Scientist: The target is a bacterial Hpt domain-containing protein, possibly just one domain of it: MNDQPIFDKAGALERVEDDTELFFELIEMFFEDYDEQVTSIQSAISSSAAKELEETAHSIKSALGNIGAMKAYSLAYELEKLGREGSPNEGADLLGQLKESISLFQEEVESFRSSL

The starting binder is a nanobody, numbered sequentially along its chain: QVQLQESGGGTVQPGGSLKLSCSAAPELSRDINRMGWFRQAPGQEREFVAGILVYFRKTYYADSVKGRFTISRDNAMNAVYLQMNSVKAEDTAVYYCAAGVNIYGIRPEDSYDYWGQGTQVTVSS

A model of the two together, with the target as the first chain:
Amino acid sequence: MNDQPIFDKAGALERVEDDTELFFELIEMFFEDYDEQVTSIQSAISSSAAKELEETAHSIKSALGNIGAMKAYSLAYELEKLGREGSPNEGADLLGQLKESISLFQEEVESFRSSL
Amino acid sequence: QVQLQESGGGTVQPGGSLKLSCSAAPELSRDINRMGWFRQAPGQEREFVAGILVYFRKTYYADSVKGRFTISRDNAMNAVYLQMNSVKAEDTAVYYCAAGVNIYGIRPEDSYDYWGQGTQVTVSS
């Protein structure tokens, strides 16, 4: 589909009206919940729980959009679609790509923090 | 078809309290990532009052209402509220509920995709 950036810094700052302190607060809140959210998605895939996959993928997608993780947002959207379409067992590769994208996102955010 | 429905408007005395509610249609409610309240007094531009990020539950307030108004959302996720305390004459306005499904800012009105019809709040002695 569309190629999305790992970190859309301009969009993320626009969403918080250039309040970088707020932006980093959202980042901290996201990573506090991140492991639990990934575990829930993995569990939904492993147990073929389509509704659970749709709901958990939707939740992380919303958070990712707010912090500008747009590549990860697109991957979470694809996982949500798999749940909606009743194919949750097909999500393993997408979840792997999601985790990698978030790791790269975290590196870009740390670089941004250092540049201030 | 109505996507957002406000209620709770009316007349209130200065220093009093009023609670506004806004419900979202079920089909819209799943896609909402933020909600807000705006107001418009006669002859004025519509202005931001309060907003909430759905996932993070972070709230935002205009300086003029900070400490007096509280935005909240219930667990059913179909409604948002504006608790108005210590109201003043300058709070008299039509209050609009707004919802965003696109990932944009919290305060600018053009960041919101859906709007209610408005509910009148009148603060009079």
């Amino acid at each position: 589909m569309n190629d999305q950036p790992i970190f859309d810094k301009a969009g993320a700052l626009e969403r918080v009206e250039d309040d970088t302190e707020l932006f980093f607060e959202l980042i901290e809140m996201f990573f506090e919940d991140y492991d639990e959210q990934v575990t829930s998605i993995q569990s939904a895939i492993s147990s073929s729980a389509a509704k659970e996959l749709e709901e958990t993928a939707h939740s992380i997608k919303s958070a990712l959009g707010n912090i500008g993780a747009m590549k990860a947002y697109s991957l979470a959207y694809e996982l949500e679609k798999l749940g909606r379409e009743g194919s949750p067992n097909e999500g393993a590769d997408l979840l792997g790509q999601l985790k990698e994208s978030i790791s790269l996102f975290q590196e870009e955010v740390e670089s941004f923090r250092s540049s201030l | 078809q109505v996507q957002l429905q406000e209620s709770g408007g009316g007349t209130v005395q200065p220093g009093g309290s009023l609670k506004l509610s806004c419900s979202a249609a079920p089909e819209l409610s799943r896609d909402i990532n933020r909600m807000g309240w705006f107001r418009q007094a006669p002859g004025q531009e519509r202005e931001f009052v309060a907003g909430i990020l759905v996932y993070f539950r972070k709230t935002y307030y205009a300086d003029s209402v900070k400490g007096r108004f509280t935005i909240s959302r219930d667990n059913a996720m179909n409604a948002v509220y504006l608790q108005m305390n210590s109201v003043k004459a300058e709070d008299t306005a039509v209050y609009y509920c707004a919802a965003g499904v696109n990932i944009y800012g919290i305060r600018p009105e053009d960041s919101y995709d859906y709007w209610g019809q408005g509910t009148q709040v009148t603060v009079s002695s």

Where is the site?

Colleague: On a mostly helical surface of the target. It includes hydrophobic L22, L26, M29, F30 and I67, charged E14, R15, E17 and E25, and polar Q37, H58, S62 and N66. The starting nanobody has no reliable placement there. All structures and binding effects here are computed estimates, untested by experiment.

Scientist: What does R30Y+N33D in CDR1 do?

Colleague: This mutant is expected to be a stronger binder, and becomes the running best. Binder Y30 lies against target E54 and H58, with hydrogen bonds to the E54 backbone, H58 and E80, while binder D33 only grazes target N66. Tyrosine offers both a flat packing surface and a hydroxyl, which may suit this polar patch, but either replacement could be responsible.

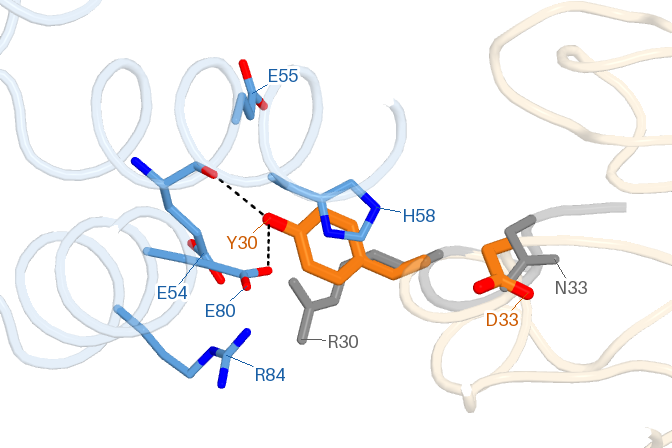
R30Y+N33D near target E54, H58 and E80, with old side chains gray, new ones orange and target residues blue. Only one of the repeated predictions is pictured each time, with dashes for its possible hydrogen bonds; the text counts only contacts that most of the models share.

Scientist: How about Y55K+F56Y in CDR2, with I103V in CDR3?

Colleague: They are predicted to destabilize the complex severely, leaving no dependable pose. In the running best, binder Y55 hydrogen-bonds to target Q37, F56 nestles among target L26, M29, F30, A63, N66 and I67, and I103 meets target G65, M70 and Y73. Adding a charge and a hydroxyl around a largely greasy patch could be costly.

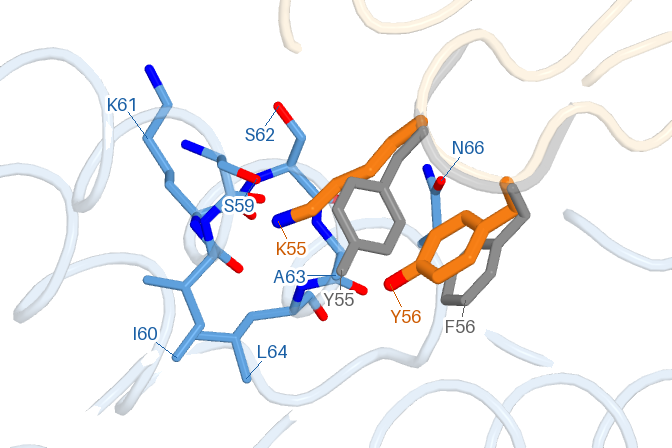
Y55K+F56Y overlaid on the earlier pose, near target S59, S62, A63 and N66.

Scientist: And F56S+Y60I+I106G?

Colleague: Expect a much weaker binder, with no settled placement. Serine is too small and polar to replace the F56 ring, a plausible cause. However, the mutant also alters binder Y60, which rests on target L22, and I106, which skims target R15.

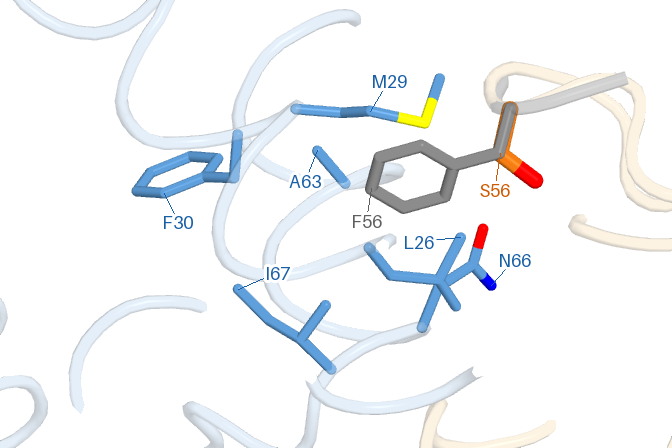
F56S overlaid on the earlier pose, among target L26, M29, F30 and I67.

Scientist: What happens with V101Y alone?

Colleague: This CDR3 replacement is predicted to destabilize the complex greatly. Binder V101 hardly reaches target Y73, so the contacts don't explain why the pose becomes uncertain. Perhaps a large ring disturbs the loop's shape.

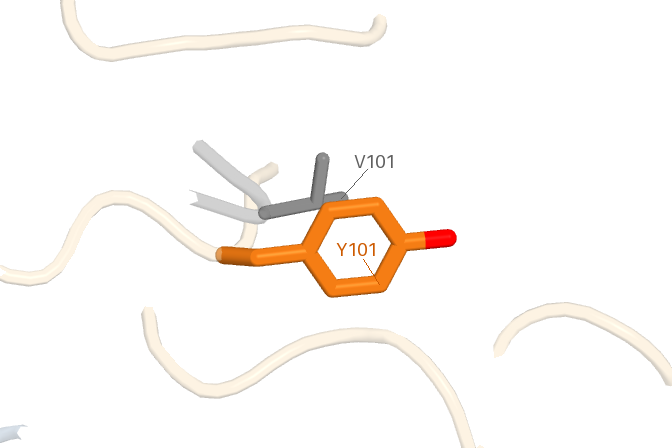
V101Y, with no target residue near enough to be drawn.

Scientist: What about Y30H+F56S+I103S?

Colleague: That mutant is expected to be a far weaker binder, and has no convincing pose. Histidine may not reproduce binder Y30's hydrogen bonds, while the serines remove hydrophobic bulk that faced target L26 and M70. The individual costs can't be separated.

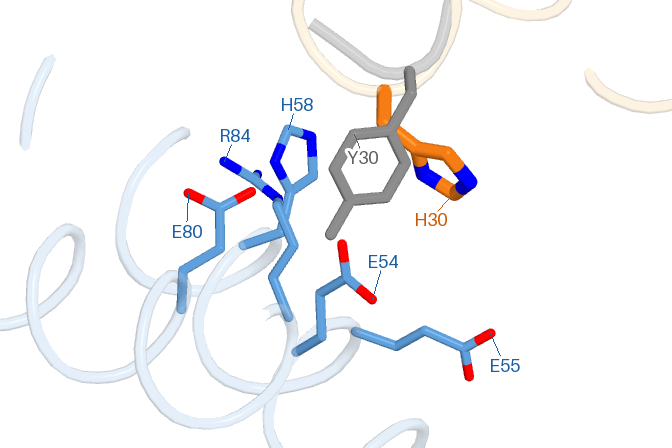
Y30H overlaid on the earlier pose, near target E54, H58 and E80.

Scientist: How does V101I+N102S fare?

Colleague: Predicted stability is about the same, so the running best stays. Binder I101 brushes target Y73 as valine did, and S102 makes only a glancing contact with target R15. Binder Y60 trades packing on target L22 for a hydrogen bond to the R15 backbone. Position 101 apparently accepts a similar branched side chain more readily than tyrosine.

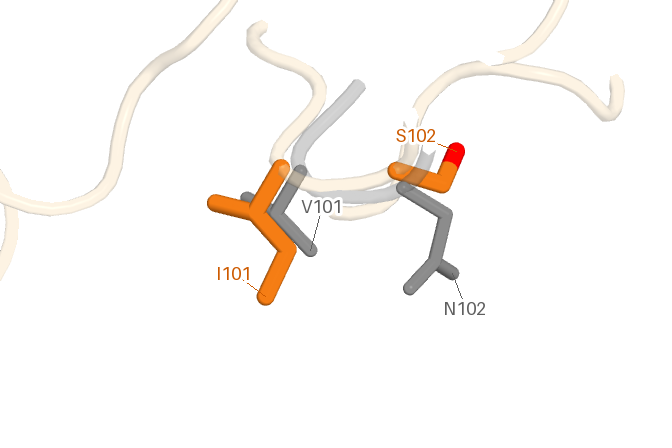
V101I+N102S, with no target residue within drawing range.

Scientist: And Y55L+Y60G+R107N?

Colleague: A large destabilization is predicted, with no trustworthy pose. Leucine cannot make binder Y55's hydrogen bond to target Q37, glycine has no ring to lay on target L22, and asparagine lacks the charge for R107's salt bridge with target E17. Any of these could contribute.

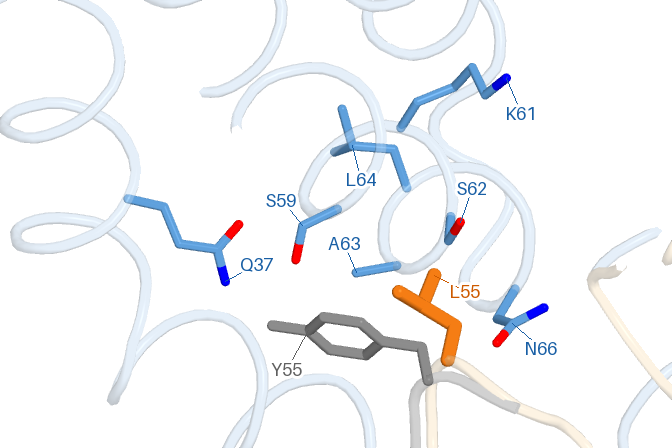
Y55L overlaid on the earlier pose, near target Q37, S59 and A63.

Scientist: What does I103F+R107G do?

Colleague: It is expected to bind about as well as the running best, and isn't kept. Binder F103 retains target G65 and Y73, leaves M70, and gains R15 and N66. Binder G107 gives up the salt bridge but hydrogen-bonds to target E17 through its backbone. Gains may offset losses, so that salt bridge seems dispensable in this combination.

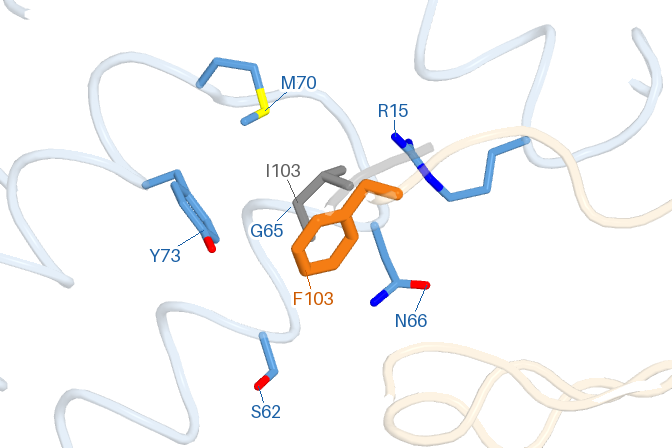
I103F beside target R15, G65, N66, M70 and Y73.

Scientist: What about Y55N+F56E?

Colleague: The prediction is a much weaker binder that finds no reliable position. Both aromatic rings go, and glutamate would put a charge against target L26, M29 and I67. Burying a charge without a partner is generally expensive, although the Y55 replacement may also matter.

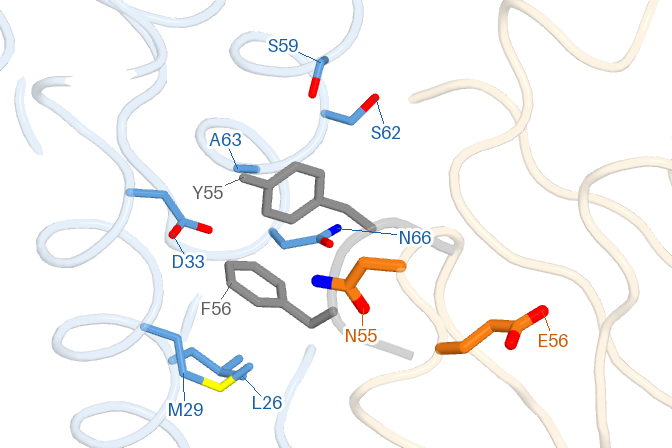
Y55N+F56E overlaid on the earlier pose, near target L26, M29, D33 and A63.

Scientist: And G105M in CDR3?

Colleague: It is predicted to destabilize the complex. Glycine lay just within reach of target R15, whereas methionine packs against target E17. Despite some gains elsewhere, binder I103 loses target G65 and M70, and binder Y55 loses target S62. The added side chain may pull its neighbors out of place.

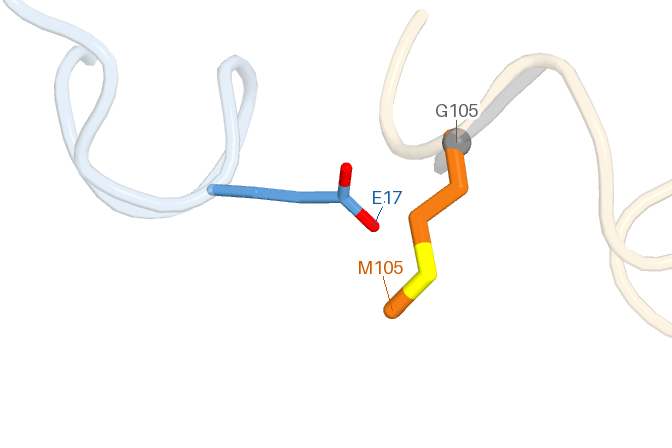
G105M near target E17, with the old binder overlaid on the new pose.

Scientist: What comes of L28I+Y104K+G105N?

Colleague: This mutant is expected to be a stronger binder and takes over as the running best. Binder N105 packs against target E14 and hydrogen-bonds to it. Position 28 in CDR1 has no lasting contact before or after, and K104, like the tyrosine, only skims target R15. Binder Y60 shifts from target L22 to the R15 backbone. With all changing together, the new bond cannot be assigned the gain.

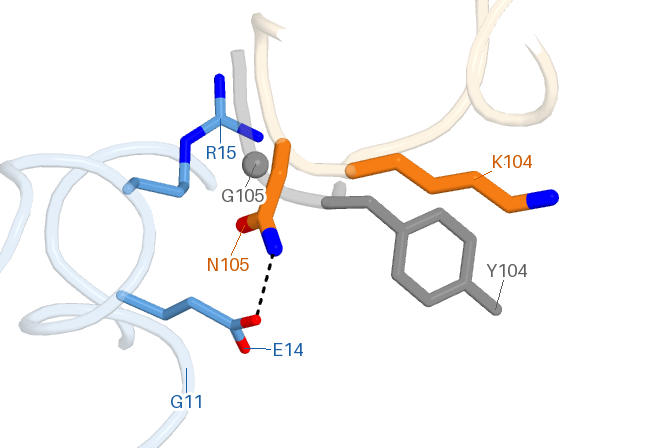
Y104K+G105N near target G11, E14 and R15.

Scientist: How about K58F+K104Y?

Colleague: A weaker binder is expected. In CDR2, F58 adds target L26 to the L22 contact that lysine made, and the restored Y104 grazes target R15 and M70. Binder D33, however, loses a hydrogen bond to target N66. Removing positive charges near an acidic surface may outweigh the extra packing, though neither replacement is isolated.

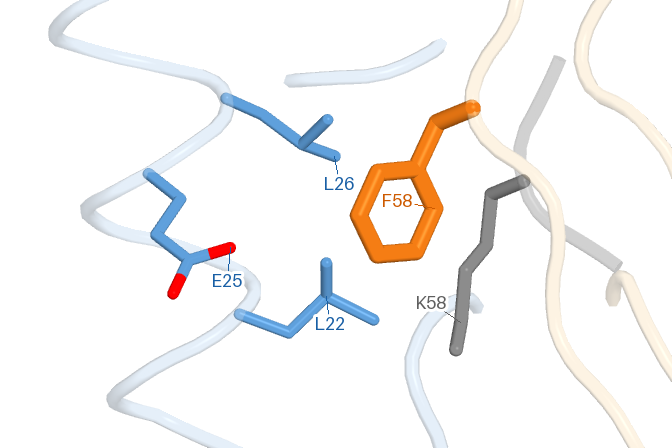
K58F beside target L22, E25 and L26.

Scientist: And R107H?

Colleague: That replacement is predicted to destabilize the complex. The salt bridge with target E17 becomes a hydrogen bond, and shorter, mostly neutral histidine is probably a poorer partner for glutamate. Charge may not be the whole story, since glycine was tolerated here alongside F103.

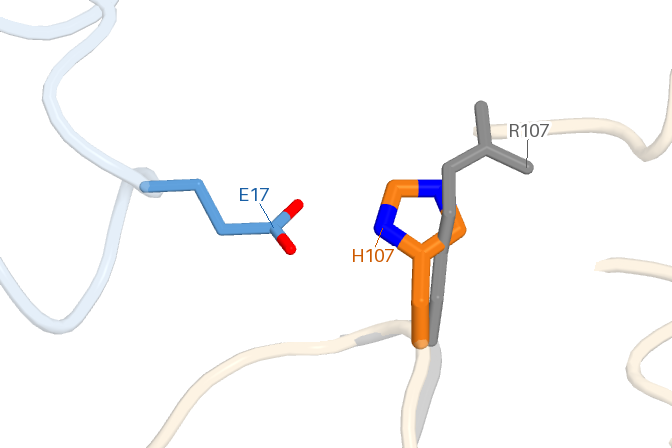
R107H near target E17, with the old binder overlaid on the new pose.

Scientist: What does D33E+L53G+F56W do?

Colleague: It is expected to make a far weaker binder, without a credible pose. In the running best, binder D33 forms a salt bridge with target R15 and a hydrogen bond with N66, while binder L53 lightly touches both. Longer glutamate could misalign those bonds, glycine could loosen CDR2, and tryptophan could crowd the space F56 occupies.

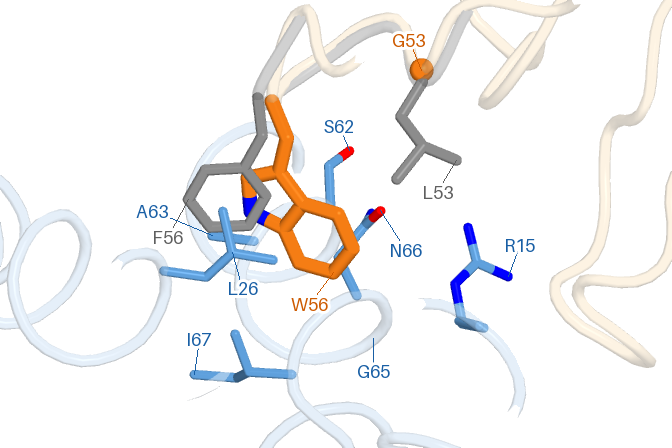
L53G+F56W overlaid on the earlier pose, near target R15, L26, N66 and I67.

Scientist: And F56W by itself?

Colleague: Severe destabilization is predicted, and again the placement is uncertain. This replacement alone is therefore enough. Tryptophan is aromatic too, so the hollow lined by target L26, M29, A63, N66 and I67 seems to select for phenylalanine's size and nonpolar character.

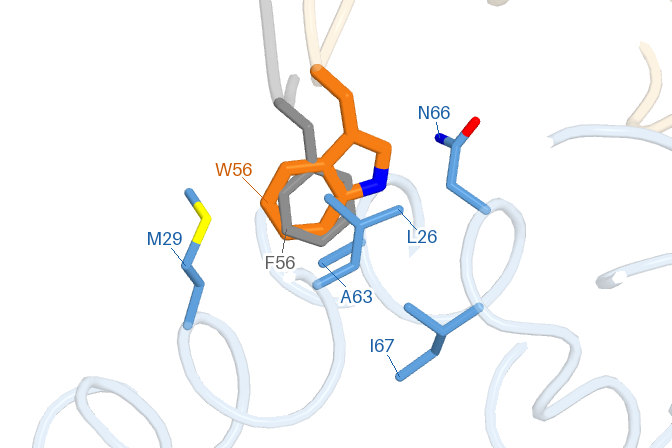
F56W among target L26, M29, A63, N66 and I67.

Scientist: What about N105G?

Colleague: Restoring glycine is predicted to stabilize the complex, giving a new running best. Position 105 loses its hold on target E14, and the pose shifts. Binder R34 now packs on target R15, framework F48 on target E17, and L53 on target L26. The binder's D33 bond to target N66, Y30 bond to the target E54 backbone and R107 salt bridge disappear. Glycine's flexibility may allow a better overall fit, which would also account for the methionine result. The earlier gain thus probably came from L28I, Y104K or both.

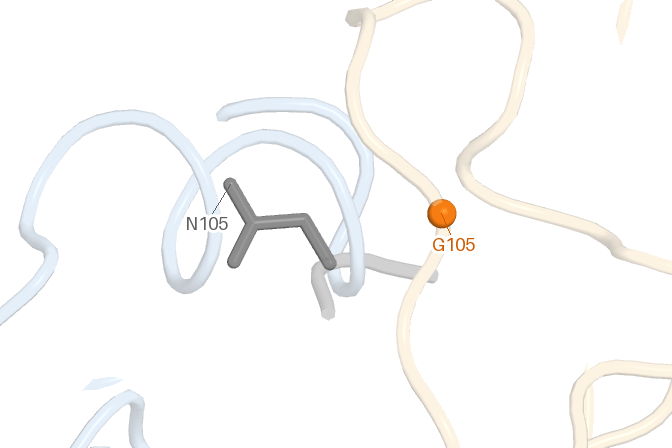
N105G, with the old binder overlaid on the new pose and no target residue close enough to draw.

Scientist: Which design is best overall?

Colleague: The one carrying L28I+R30Y+N33D+Y104K. It is expected to be a far stronger binder than the start, with moderate confidence in its modeled interface: QVQLQESGGGTVQPGGSLKLSCSAAPEISYDIDRMGWFRQAPGQEREFVAGILVYFRKTYYADSVKGRFTISRDNAMNAVYLQMNSVKAEDTAVYYCAAGVNIKGIRPEDSYDYWGQGTQVTVSS

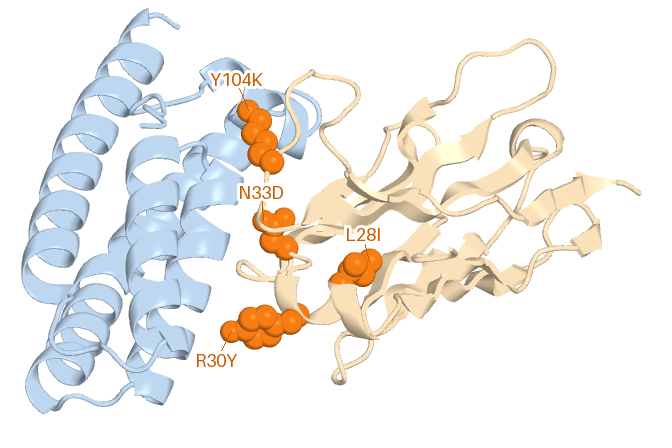
The final complex, with the target pale blue, the binder pale orange and side chains that differ from the start as orange spheres.

Scientist: So what does this target want from a binder?

Colleague: The predictions favor phenylalanine at binder position 56, set among target L26, M29, F30 and I67. Around it, binder Y55 hydrogen-bonds to target Q37, K58 forms a salt bridge with target E25, and Y60 covers target V16, E17 and L22 while bonding to the R15 backbone. Binder Y30 engages target H58, and N102 and I103 meet target Y73. That suggests keeping rings with hydroxyls at 30, 55 and 60 and a positive charge at 58, though none of these was changed alone.

In CDR3, the predictions favor valine or isoleucine at 101, glycine at 105, and arginine over histidine at 107. Avoid tryptophan at 56, and probably polar or charged side chains there too, along with tyrosine at 101 and methionine or asparagine at 105. An added contact is worth having only if the rest of the modeled interface still fits.